User: The target is the CRISPR-associated protein Cas2 from Campylobacterales.

Target sequence: MENIELVVILDVENLKDKEKFEKHLKKEGFNIVPEEEFVYTGISSTTTFSTKAYILEVFKKGLQKTEFDSCNMVFLLNETPYPPYIYDKTTNDFEEVK

Starting nanobody, numbered sequentially along the chain: EVQLVESGGGLVQPGGSLRLSCAASGFTFRGLSDYWVRQAPGKGLEWVSEINPRTGTTKYPQSVRGRFTISRDNAKNTLYLQMNSLRPEDTAVYYCAKGLPGRIRGSGSGGIVVRGQGTLVTVSS

Co-folded model of the target and the binder:
């Protein structure tokens, strides 16, 4: 199977410990894009379905390691954009924007 | 859903001016740059302006620098392109887009998250 190139972009407010968050992302295989704030890249060797689930789980767990006010997320798989997600603090999970 | 709708295109004489508008509806996301791109007949997409979501910094290719100005009205959720000193080579379908900061420049491919339907600008005597 061919690899999936992914890009994840966050619109996050008042992230208290960016270093801790980004260490988590690096551990999970994401790269920080130089000169761009809250833009991350990676490569996946599984299905688009599994890749989406992994992105959502990794970024959720990373955010939960620190404090933040709000976070919206957009990602592209092989340059194909997917619907945005909003972090819902009442469920502590990302919800797709309909 | 996120939708972008361009308006303001039309026929104008060389040296004239037009102001394009791009009405955005739906989800607000500050992490993407706003872009104007254009496609001349038989050509690929060419970026013509970017406004960075975090800094407000504007950027333009040399072909339009000094003539075009991108701006955004956050209260109206509307992006604008002021085009002055128009030339016949500016004739194109103009699209607004939201995309990865800094990524749409050059070929105008990759990094586009959402794009409108386009508005035609014709610059002719």
């Amino acid at each position: 199977m061919e690899n999936i190139e992914l890009v994840v972009i966050l619109d996050v407010e008042n992230l208290k410990d960016k270093e801790k968050f980004e260490k988590h992302l690096k551990k999970e295989g994401f790269n920080i894009v130089p000169e761009e704030e809250f833009v991350y890249t990676g490569i996946s060797s599984t299905t688009t379905f599994s890749t989406k689930a992994y992105i959502l789980e990794v970024f959720k767990k990373g955010l939960q390691k620190t404090e933040f006010d709000s976070c919206n997320m957009v990602f592209l798989l092989n340059e194909t954009p997917y619907p945005p997600y909003i972090y819902d603090k009442t469920t502590n999970d990302f919800e797709e924007v309909k | 859903e996120v939708q972008l709708v361009e308006s303001g295109g039309g026929l104008v004489q060389p040296g004239g001016s037009l102001r394009l508008s791009c009405a955005a509806s739906g989800f607000t996301f500050r992490g993407l740059s706003d872009y104007w791109v254009r496609q001349a007949p038989g050509k690929g997409l060419e970026w013509v302006s970017e406004i960075n979501p975090r800094t407000g910094t504007t950027k333009y290719p040399q072909s339009v620098r000094g003539r075009f100005t991108i701006s955004r009205d956050n209260a109206k959720n509307t992006l604008y392109l002021q085009m002055n000193s128009l030339r016949p080579e500016d004739t194109a379908v103009y699209y607004c887009a939201k995309g990865l900061p800094g990524r749409i420049r050059g070929s105008g491919s990759g990094g586009i998250v959402v794009r409108g339907q386009g508005t035609l600008v014709t610059v002719s005597s």

Reply: Every structure and ranking here comes from prediction, and none reflects a measured affinity.

User: What do F29L and R30Y in CDR1 do, together with P101R and R103Y in CDR3?

Reply: The starting design has no reliable placement on Cas2, so the old residues have no contacts to describe. The variant ranks worse. Its placement is also uncertain, leaving no structural explanation, and the start remains the incumbent.

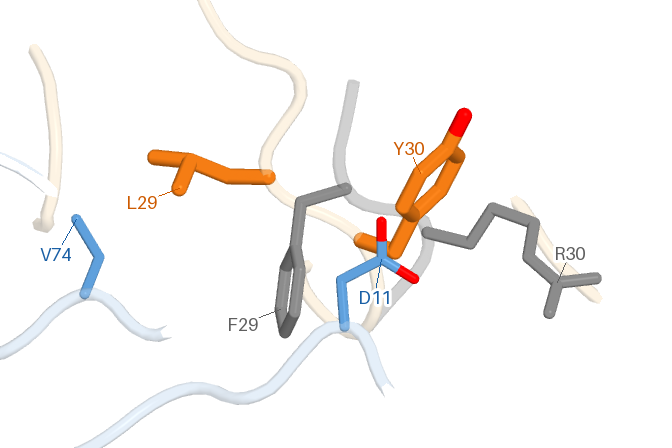
F29L and R30Y near target Asp11 and Val74, with the old binder laid onto the new pose (old side chains gray, new ones orange, target residues blue). In every panel, a dashed line is a polar contact in that particular model; some don't hold up in repeat predictions, and the text doesn't count them.

User: What about F29M, G31N, R103P and G111M?

Reply: Again the old contacts are unknown. This variant ranks better and becomes the incumbent. In CDR1, Met29 lies against target strand residues Ile9, Leu10, Asp11, Asn72 and Val74, and Asn31 hydrogen-bonds to the target's Leu10 backbone. In CDR3, Pro103 makes no lasting contact and Met111 only grazes target Val7, so the CDR1 pair probably matters more, though no change is isolated.

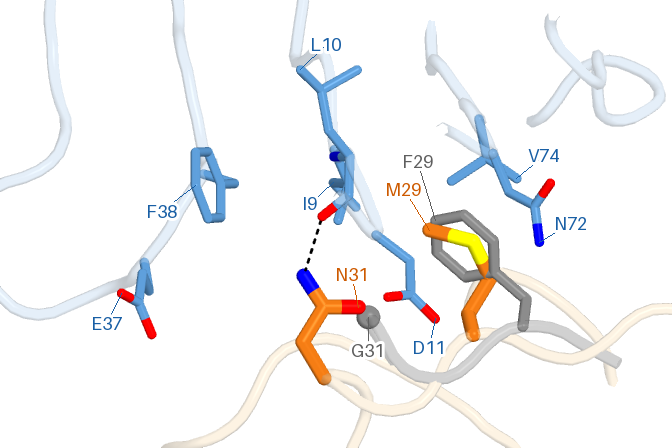
F29M and G31N among target Ile9, Leu10, Asp11, Asn72 and Val74.

User: How do F27H and L100W fare?

Reply: Phe27 in CDR1 rests on target Asn72, Val74, Pro84, Ile86 and Val97, and Leu100 in CDR3 on target Ile9 and Val39. The variant ranks far worse and cannot be placed reliably. Histidine may be too polar for its largely hydrophobic patch, or tryptophan too bulky.

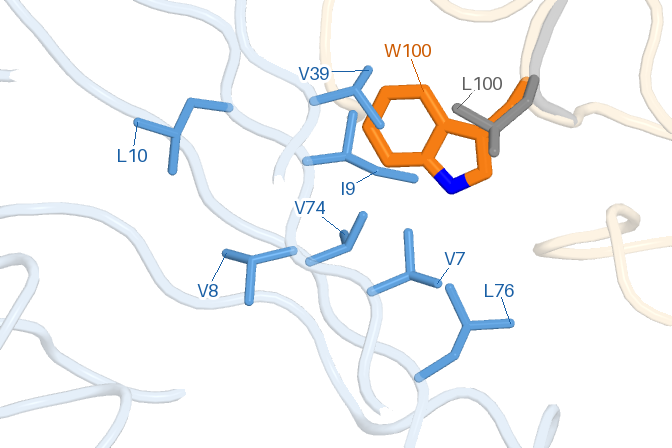
L100W near target Val7, Ile9, Val39 and Leu76, with the variant laid onto the earlier pose.

User: And M29V, R30P, L32V and L100Y?

Reply: Binder Met29, Leu32 and Leu100 all touch target Ile9. Arg30 forms salt bridges with target Asp11 and Glu13, and its backbone hydrogen-bonds to that aspartate. This set underperforms badly in silico, with no dependable pose. Proline lacks both the charge and a backbone NH, a plausible cause, although altered packing could also contribute.

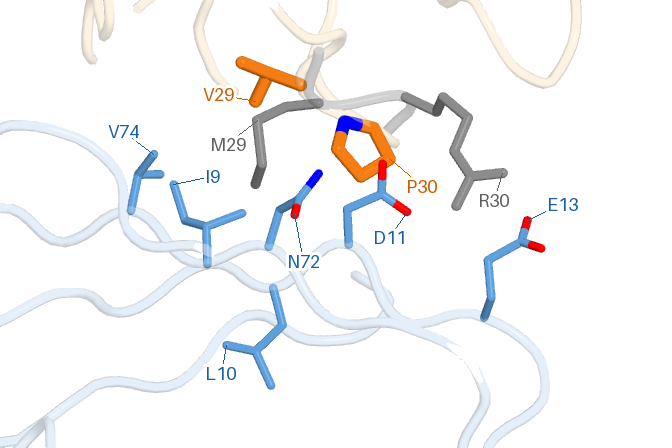
M29V and R30P near target Ile9, Asp11 and Glu13, with the variant laid onto the earlier pose.

User: What happens with M29F, R30Y, N31Y and S33V?

Reply: Binder Met29, Arg30 and Asn31 engage the target strand around Leu10 and Asp11, while Ser33 has no regular partner. The result is a far worse ranking and an unresolved pose. Consecutive aromatic rings may crowd the strand while removing its polar partners.

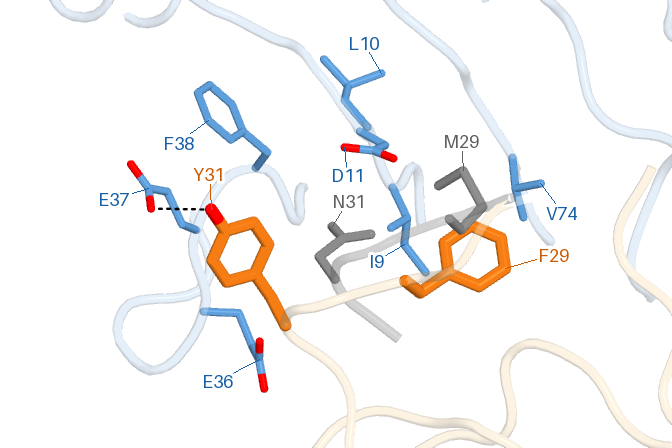
M29F and N31Y beside target Ile9, Leu10, Asp11 and Glu37.

User: What about N52R and R54K in CDR2, with L100V and G108D?

Reply: Binder Asn52 and Gly108 make no consistent contact, Arg54 brushes target Glu37, and Leu100 meets target Ile9 and Val39. The variant outperforms the incumbent in silico and replaces it. Arg52 and Lys54 form salt bridges with target Glu36 and Glu37, respectively. Val100 still touches target Ile9, Asp108 stays free, and Asn31 gains packing against target Ile9 and Asp11. Matching the acidic loop's charge is a likely benefit, though the smaller valine may also help.

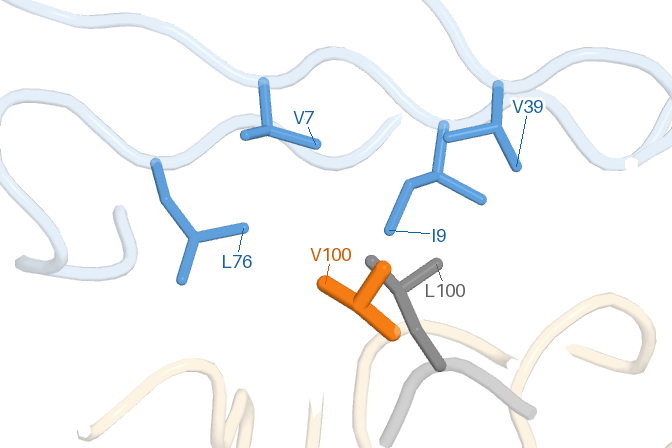
L100V among target Val7, Ile9, Val39 and Leu76.

User: What if N31G and V100L restore those starting residues?

Reply: Asn31 lies against target Ile9 and Asp11 and hydrogen-bonds to the backbones of Leu10 and Glu37, while Val100 touches target Ile9. Reverting them ranks worse. Gly31 only skims the strand, whereas Leu100 reaches target Val7, Ile9 and Leu76. The wider hydrophobic contact apparently cannot make up for the lost hydrogen bonds.

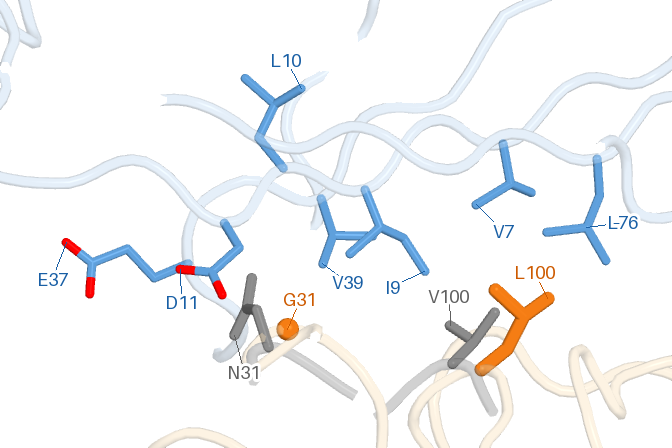
N31G and V100L with target Val7, Ile9, Leu10, Glu37 and Leu76.

User: How about N31S with G102E?

Reply: Asn31 links the target's Leu10 and Glu37 backbones, and Gly102 in CDR3 grazes target Glu36. This pair underperforms in silico. Ser31 keeps only the Leu10 bond and Glu102 finds no partner, although binder Ile104 gains contact with target Val7. Serine may be too short to span both backbones, and glutamate may be unwelcome near the acidic loop.

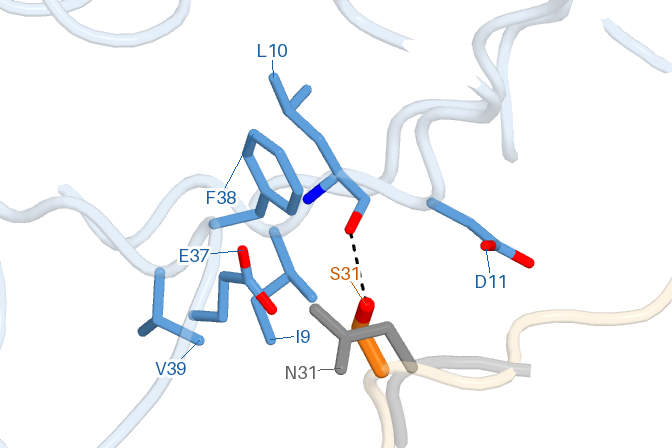
N31S near target Ile9, Leu10, Asp11 and Glu37.

User: What do M29I and V113N do?

Reply: Met29 spans target residues Ile9 to Asp11 and Asn72 to Val74, while Val113 in CDR3 lightly touches target Leu76 and Pro81. The variant ranks far worse, without a trustworthy pose. Isoleucine branches near the backbone and may fit poorly where flexible methionine lies, though a polar residue at 113 could share the blame.

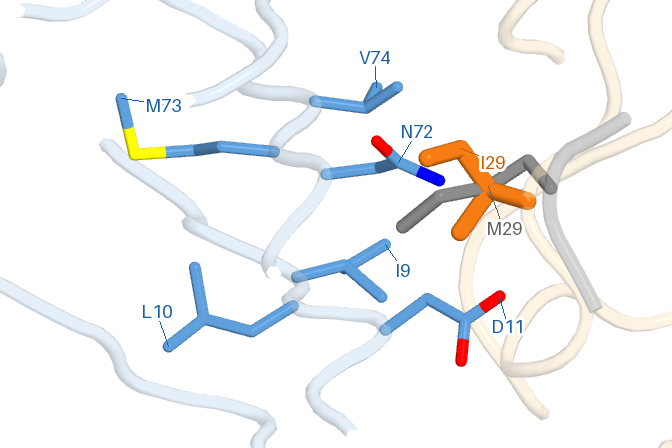
M29I with target Ile9, Leu10, Asp11, Asn72, Met73 and Val74.

User: And M29F, N31Y, S33V and M111R?

Reply: Binder Met29 and Asn31 sit on the target strand around Leu10, Ser33 is free, and Met111 now contacts target Val7, Leu76 and Glu79. In silico, the combination underperforms by a wide margin. No reliable pose emerges, as with the earlier Tyr31 variant, so a ring there is suspect, but its effect is not isolated.

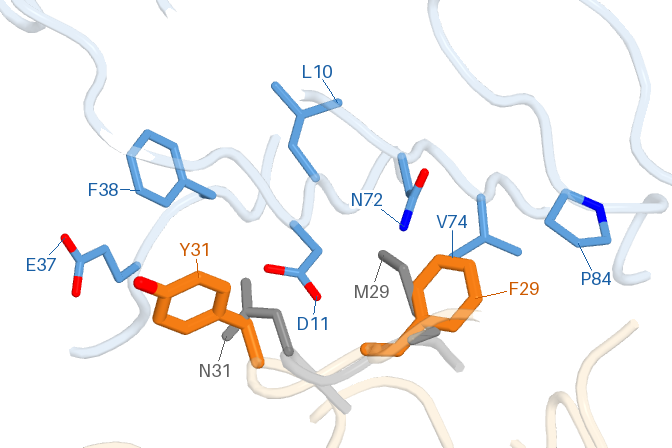
M29F and N31Y near target Leu10, Asp11, Glu37 and Val74.

User: What comes of V100I and I112W in CDR3?

Reply: Val100 rests on target Ile9, and Ile112 brushes target Leu76 and Pro81. The pair ranks worse. Ile100 reaches target Val7, Ile9 and Leu76, and Trp112 only grazes Pro81. Meanwhile, binder Asn31 loses its contact with target Ile9 and its bond to the Glu37 backbone, suggesting that extra bulk in CDR3 disturbs CDR1.

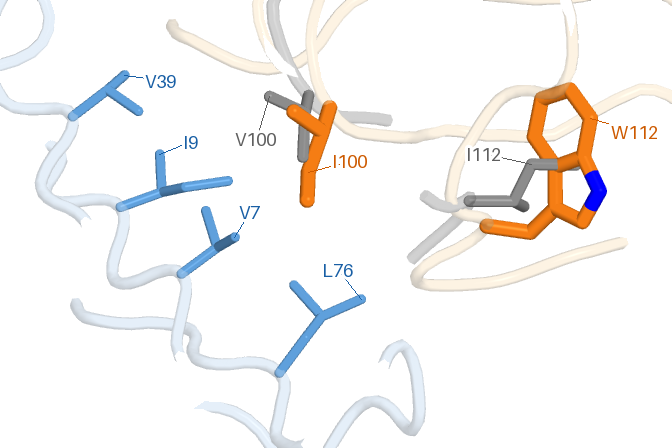
V100I and I112W with target Val7, Ile9, Val39 and Leu76.

User: How do F27L and N31F compare?

Reply: Phe27 covers target Asn72, Pro84, Ile86 and Val97, and Asn31 bonds to the target backbone. They rank far worse than the incumbent, and the placement becomes uncertain. Leucine may cover that patch less well, and a phenyl ring at 31 cannot supply the amide's hydrogen bonds.

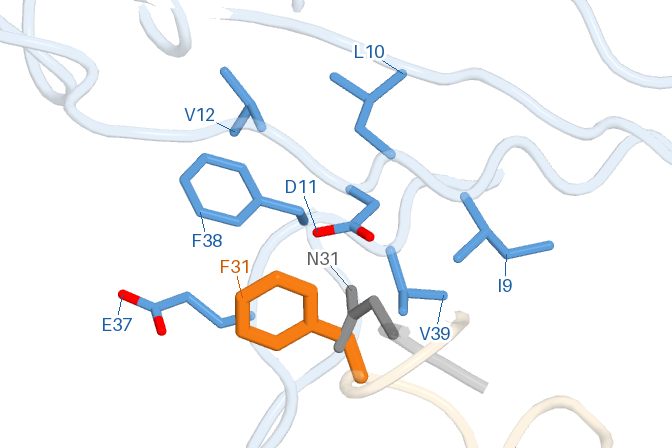
N31F beside target Ile9, Leu10, Asp11 and Glu37.

User: What about M29F, N31K, S33V and S109L?

Reply: Binder Met29 lies across the target strands and Asn31 bonds to target Leu10 and Glu37, while binder Ser33 and Ser109 lack partners. The variant ranks worse. Phe29 keeps methionine's contacts, so a ring can fit there, and Val33 and Leu109 stay free. Lys31 retains the Glu37 bond but not the Leu10 bond, and binder Arg30 and Leu32 lose packing. CDR1 seems to sit less snugly.

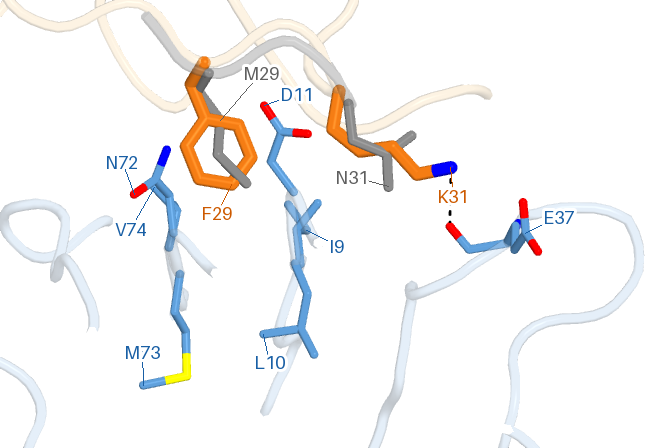
M29F and N31K among target Ile9, Leu10, Asp11, Glu37 and Val74.

User: And F27H, R30N, G110R and V113M?

Reply: Phe27 occupies the patch around target Ile86, and Arg30 pairs with target Asp11 and Glu13. Binder Gly110 is free, and Val113 skims target Leu76 and Pro81. This variant heavily underperforms in silico and has no settled pose. Losing both a hydrophobic ring and a positive charge from CDR1 is a reasonable explanation.

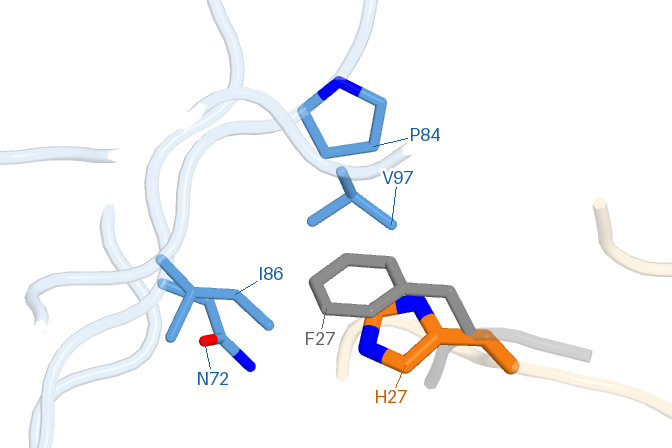
F27H with target Asn72, Pro84, Ile86 and Val97.

User: What happens with R30W, S109Y, G110A and V113I?

Reply: Arg30 makes salt bridges to target Asp11 and Glu13, whereas the CDR3 residues touch little or nothing. The ranking is far worse. Trp30 keeps the backbone hydrogen bond and packing with target Asp11, but the salt bridges vanish. Tyr109 and Ala110 remain free, while Ile113 meets target Pro81 and Ile104 meets target Glu36. The lost charge at 30 is the likeliest cause.

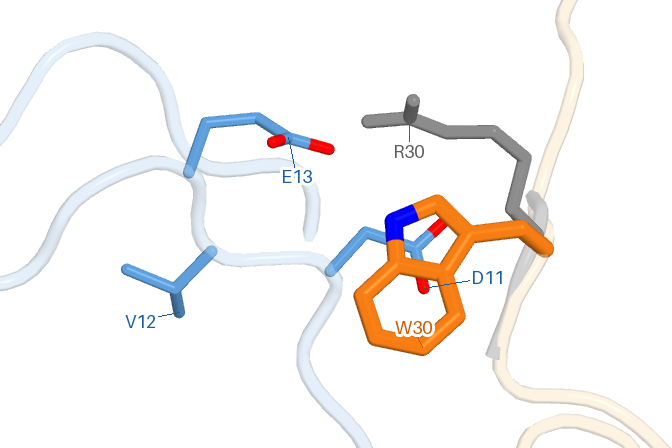
R30W beside target Asp11, Val12 and Glu13.

User: How about K54R and S107R?

Reply: Lys54 forms a salt bridge with target Glu37, and Ser107 in CDR3 has no stable contact. The variant ranks better and is the new incumbent. Arg54 keeps the bridge, Arg107 finds no partner, and binder Glu1 gains a backbone-to-backbone hydrogen bond with target Lys98. Contacts at the changed positions do not explain the gain.

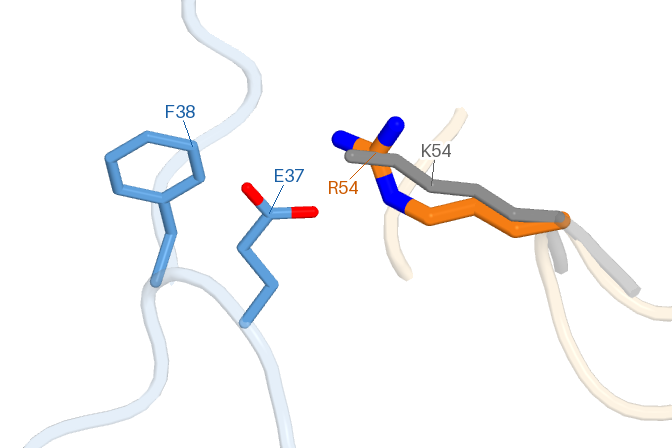
K54R near target Glu37 and Phe38.

User: What do F27N, V100M, R105S and D108K do?

Reply: Phe27 sits on the patch around target Ile86, and Val100 now touches target Val7 and Ile9. Binder Arg105 and Asp108 are unengaged. The set ranks far worse, with no credible placement. Every variant replacing Phe27 loses its pose, which suggests the ring matters, although other changes always accompany it.

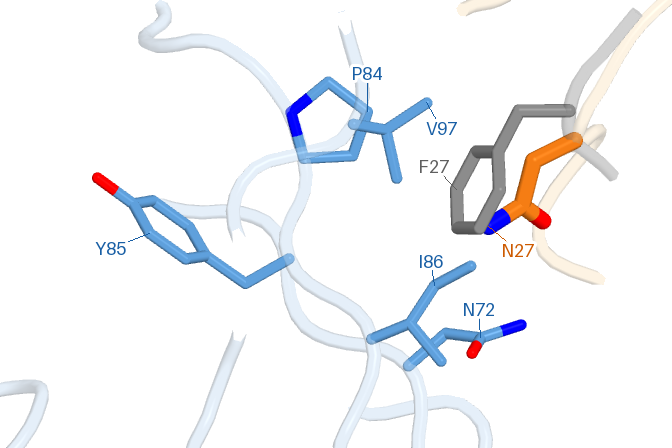
F27N near target Asn72, Pro84, Ile86 and Val97, with the variant laid onto the earlier pose.

User: And N31Y, P103Y, G106L and M111R?

Reply: Asn31 bonds to the target's Leu10 and Glu37 backbones, Pro103 now rests on target Glu36, and Met111 on target Val7 and Glu79. Binder Gly106 is free. The variant underperforms severely in silico. Its pose is unresolved, as in every variant with an aromatic residue at 31, perhaps through crowding, though the CDR3 changes may add to the damage.

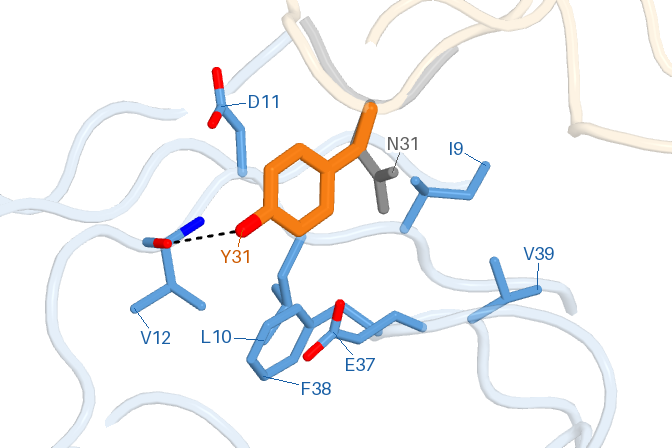
N31Y among target Ile9, Leu10, Asp11, Glu37 and Phe38.

User: What about R30K, R54K, R107S and M111G?

Reply: Arg30 pairs with target Asp11 and Glu13, and Arg54 with target Glu37. Binder Arg107 is free, and Met111 touches target Val7 and Glu79. This variant outperforms the incumbent in silico and takes its place.

Lys30 keeps its backbone bond to target Asp11 but forms a salt bridge only with Glu13. Binder Asn31 trades packing against target Ile9 and Asp11 for hydrogen bonds to Asp11 and contact with Glu37. Lys54 hydrogen-bonds to the target's Pro34 backbone and, through its own backbone, to Glu36. Ser107 bonds to target Glu79, Gly111 makes only glancing contact, and the binder's Glu1 bond disappears. The smaller side chains may let the loops settle into a better hydrogen-bond network, but no single change can be credited.

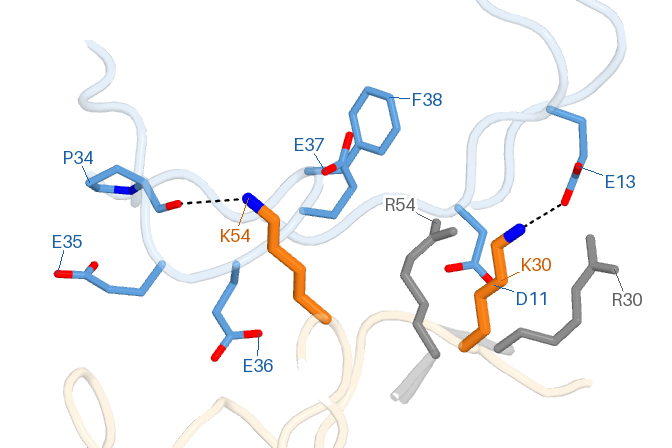
R30K and R54K with target Asp11, Glu13, Pro34, Glu36 and Glu37.

User: Which design is best overall?

Reply: That latest incumbent, which ranks far better than the start and has a confidently predicted interface. It carries F29M, R30K, G31N, N52R, R54K, L100V, R103P and G108D.

Its sequence: EVQLVESGGGLVQPGGSLRLSCAASGFTMKNLSDYWVRQAPGKGLEWVSEIRPKTGTTKYPQSVRGRFTISRDNAKNTLYLQMNSLRPEDTAVYYCAKGVPGPIRGSDSGGIVVRGQGTLVTVSS

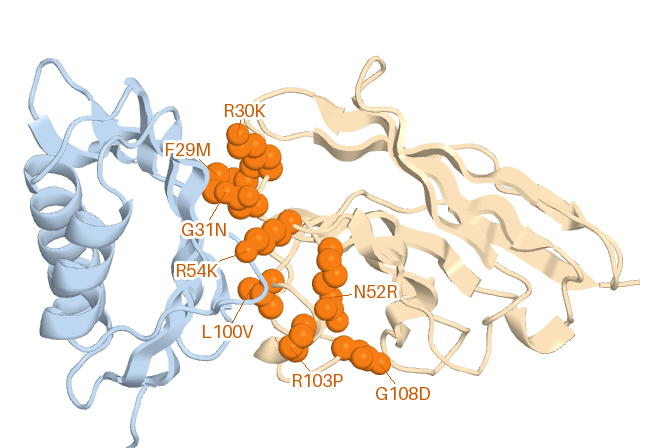
The whole final complex, with the target pale blue, the binder pale orange and side chains that differ from the start as orange spheres.

User: What does this target want from a binder?

Reply: The predictions favor an interface led by CDR1. Phe27 covers the target patch of Pro84, Ile86 and Val97, and flexible Met29 lies across target Ile9 and Val74, with Leu32 also touching that isoleucine. Position 30 favors lysine or arginine facing target Asp11 and Glu13, and position 31 a compact amide that hydrogen-bonds to the target's Leu10 backbone.

Around that core, they favor basic CDR2 residues near target Glu36 and Glu37, and a small hydrophobic residue at 100 near target Val7 and Leu76. Binder Ile104 and Val113 extend the hydrophobic contact, while Gly106 and Ser107 hydrogen-bond to target Glu79.

They disfavor replacing Phe27, β-branched residues at 29, losing the charge at 30, and aromatic rings at 31 or 100. Because every variant combines changes, these preferences are inferences from recurring patterns.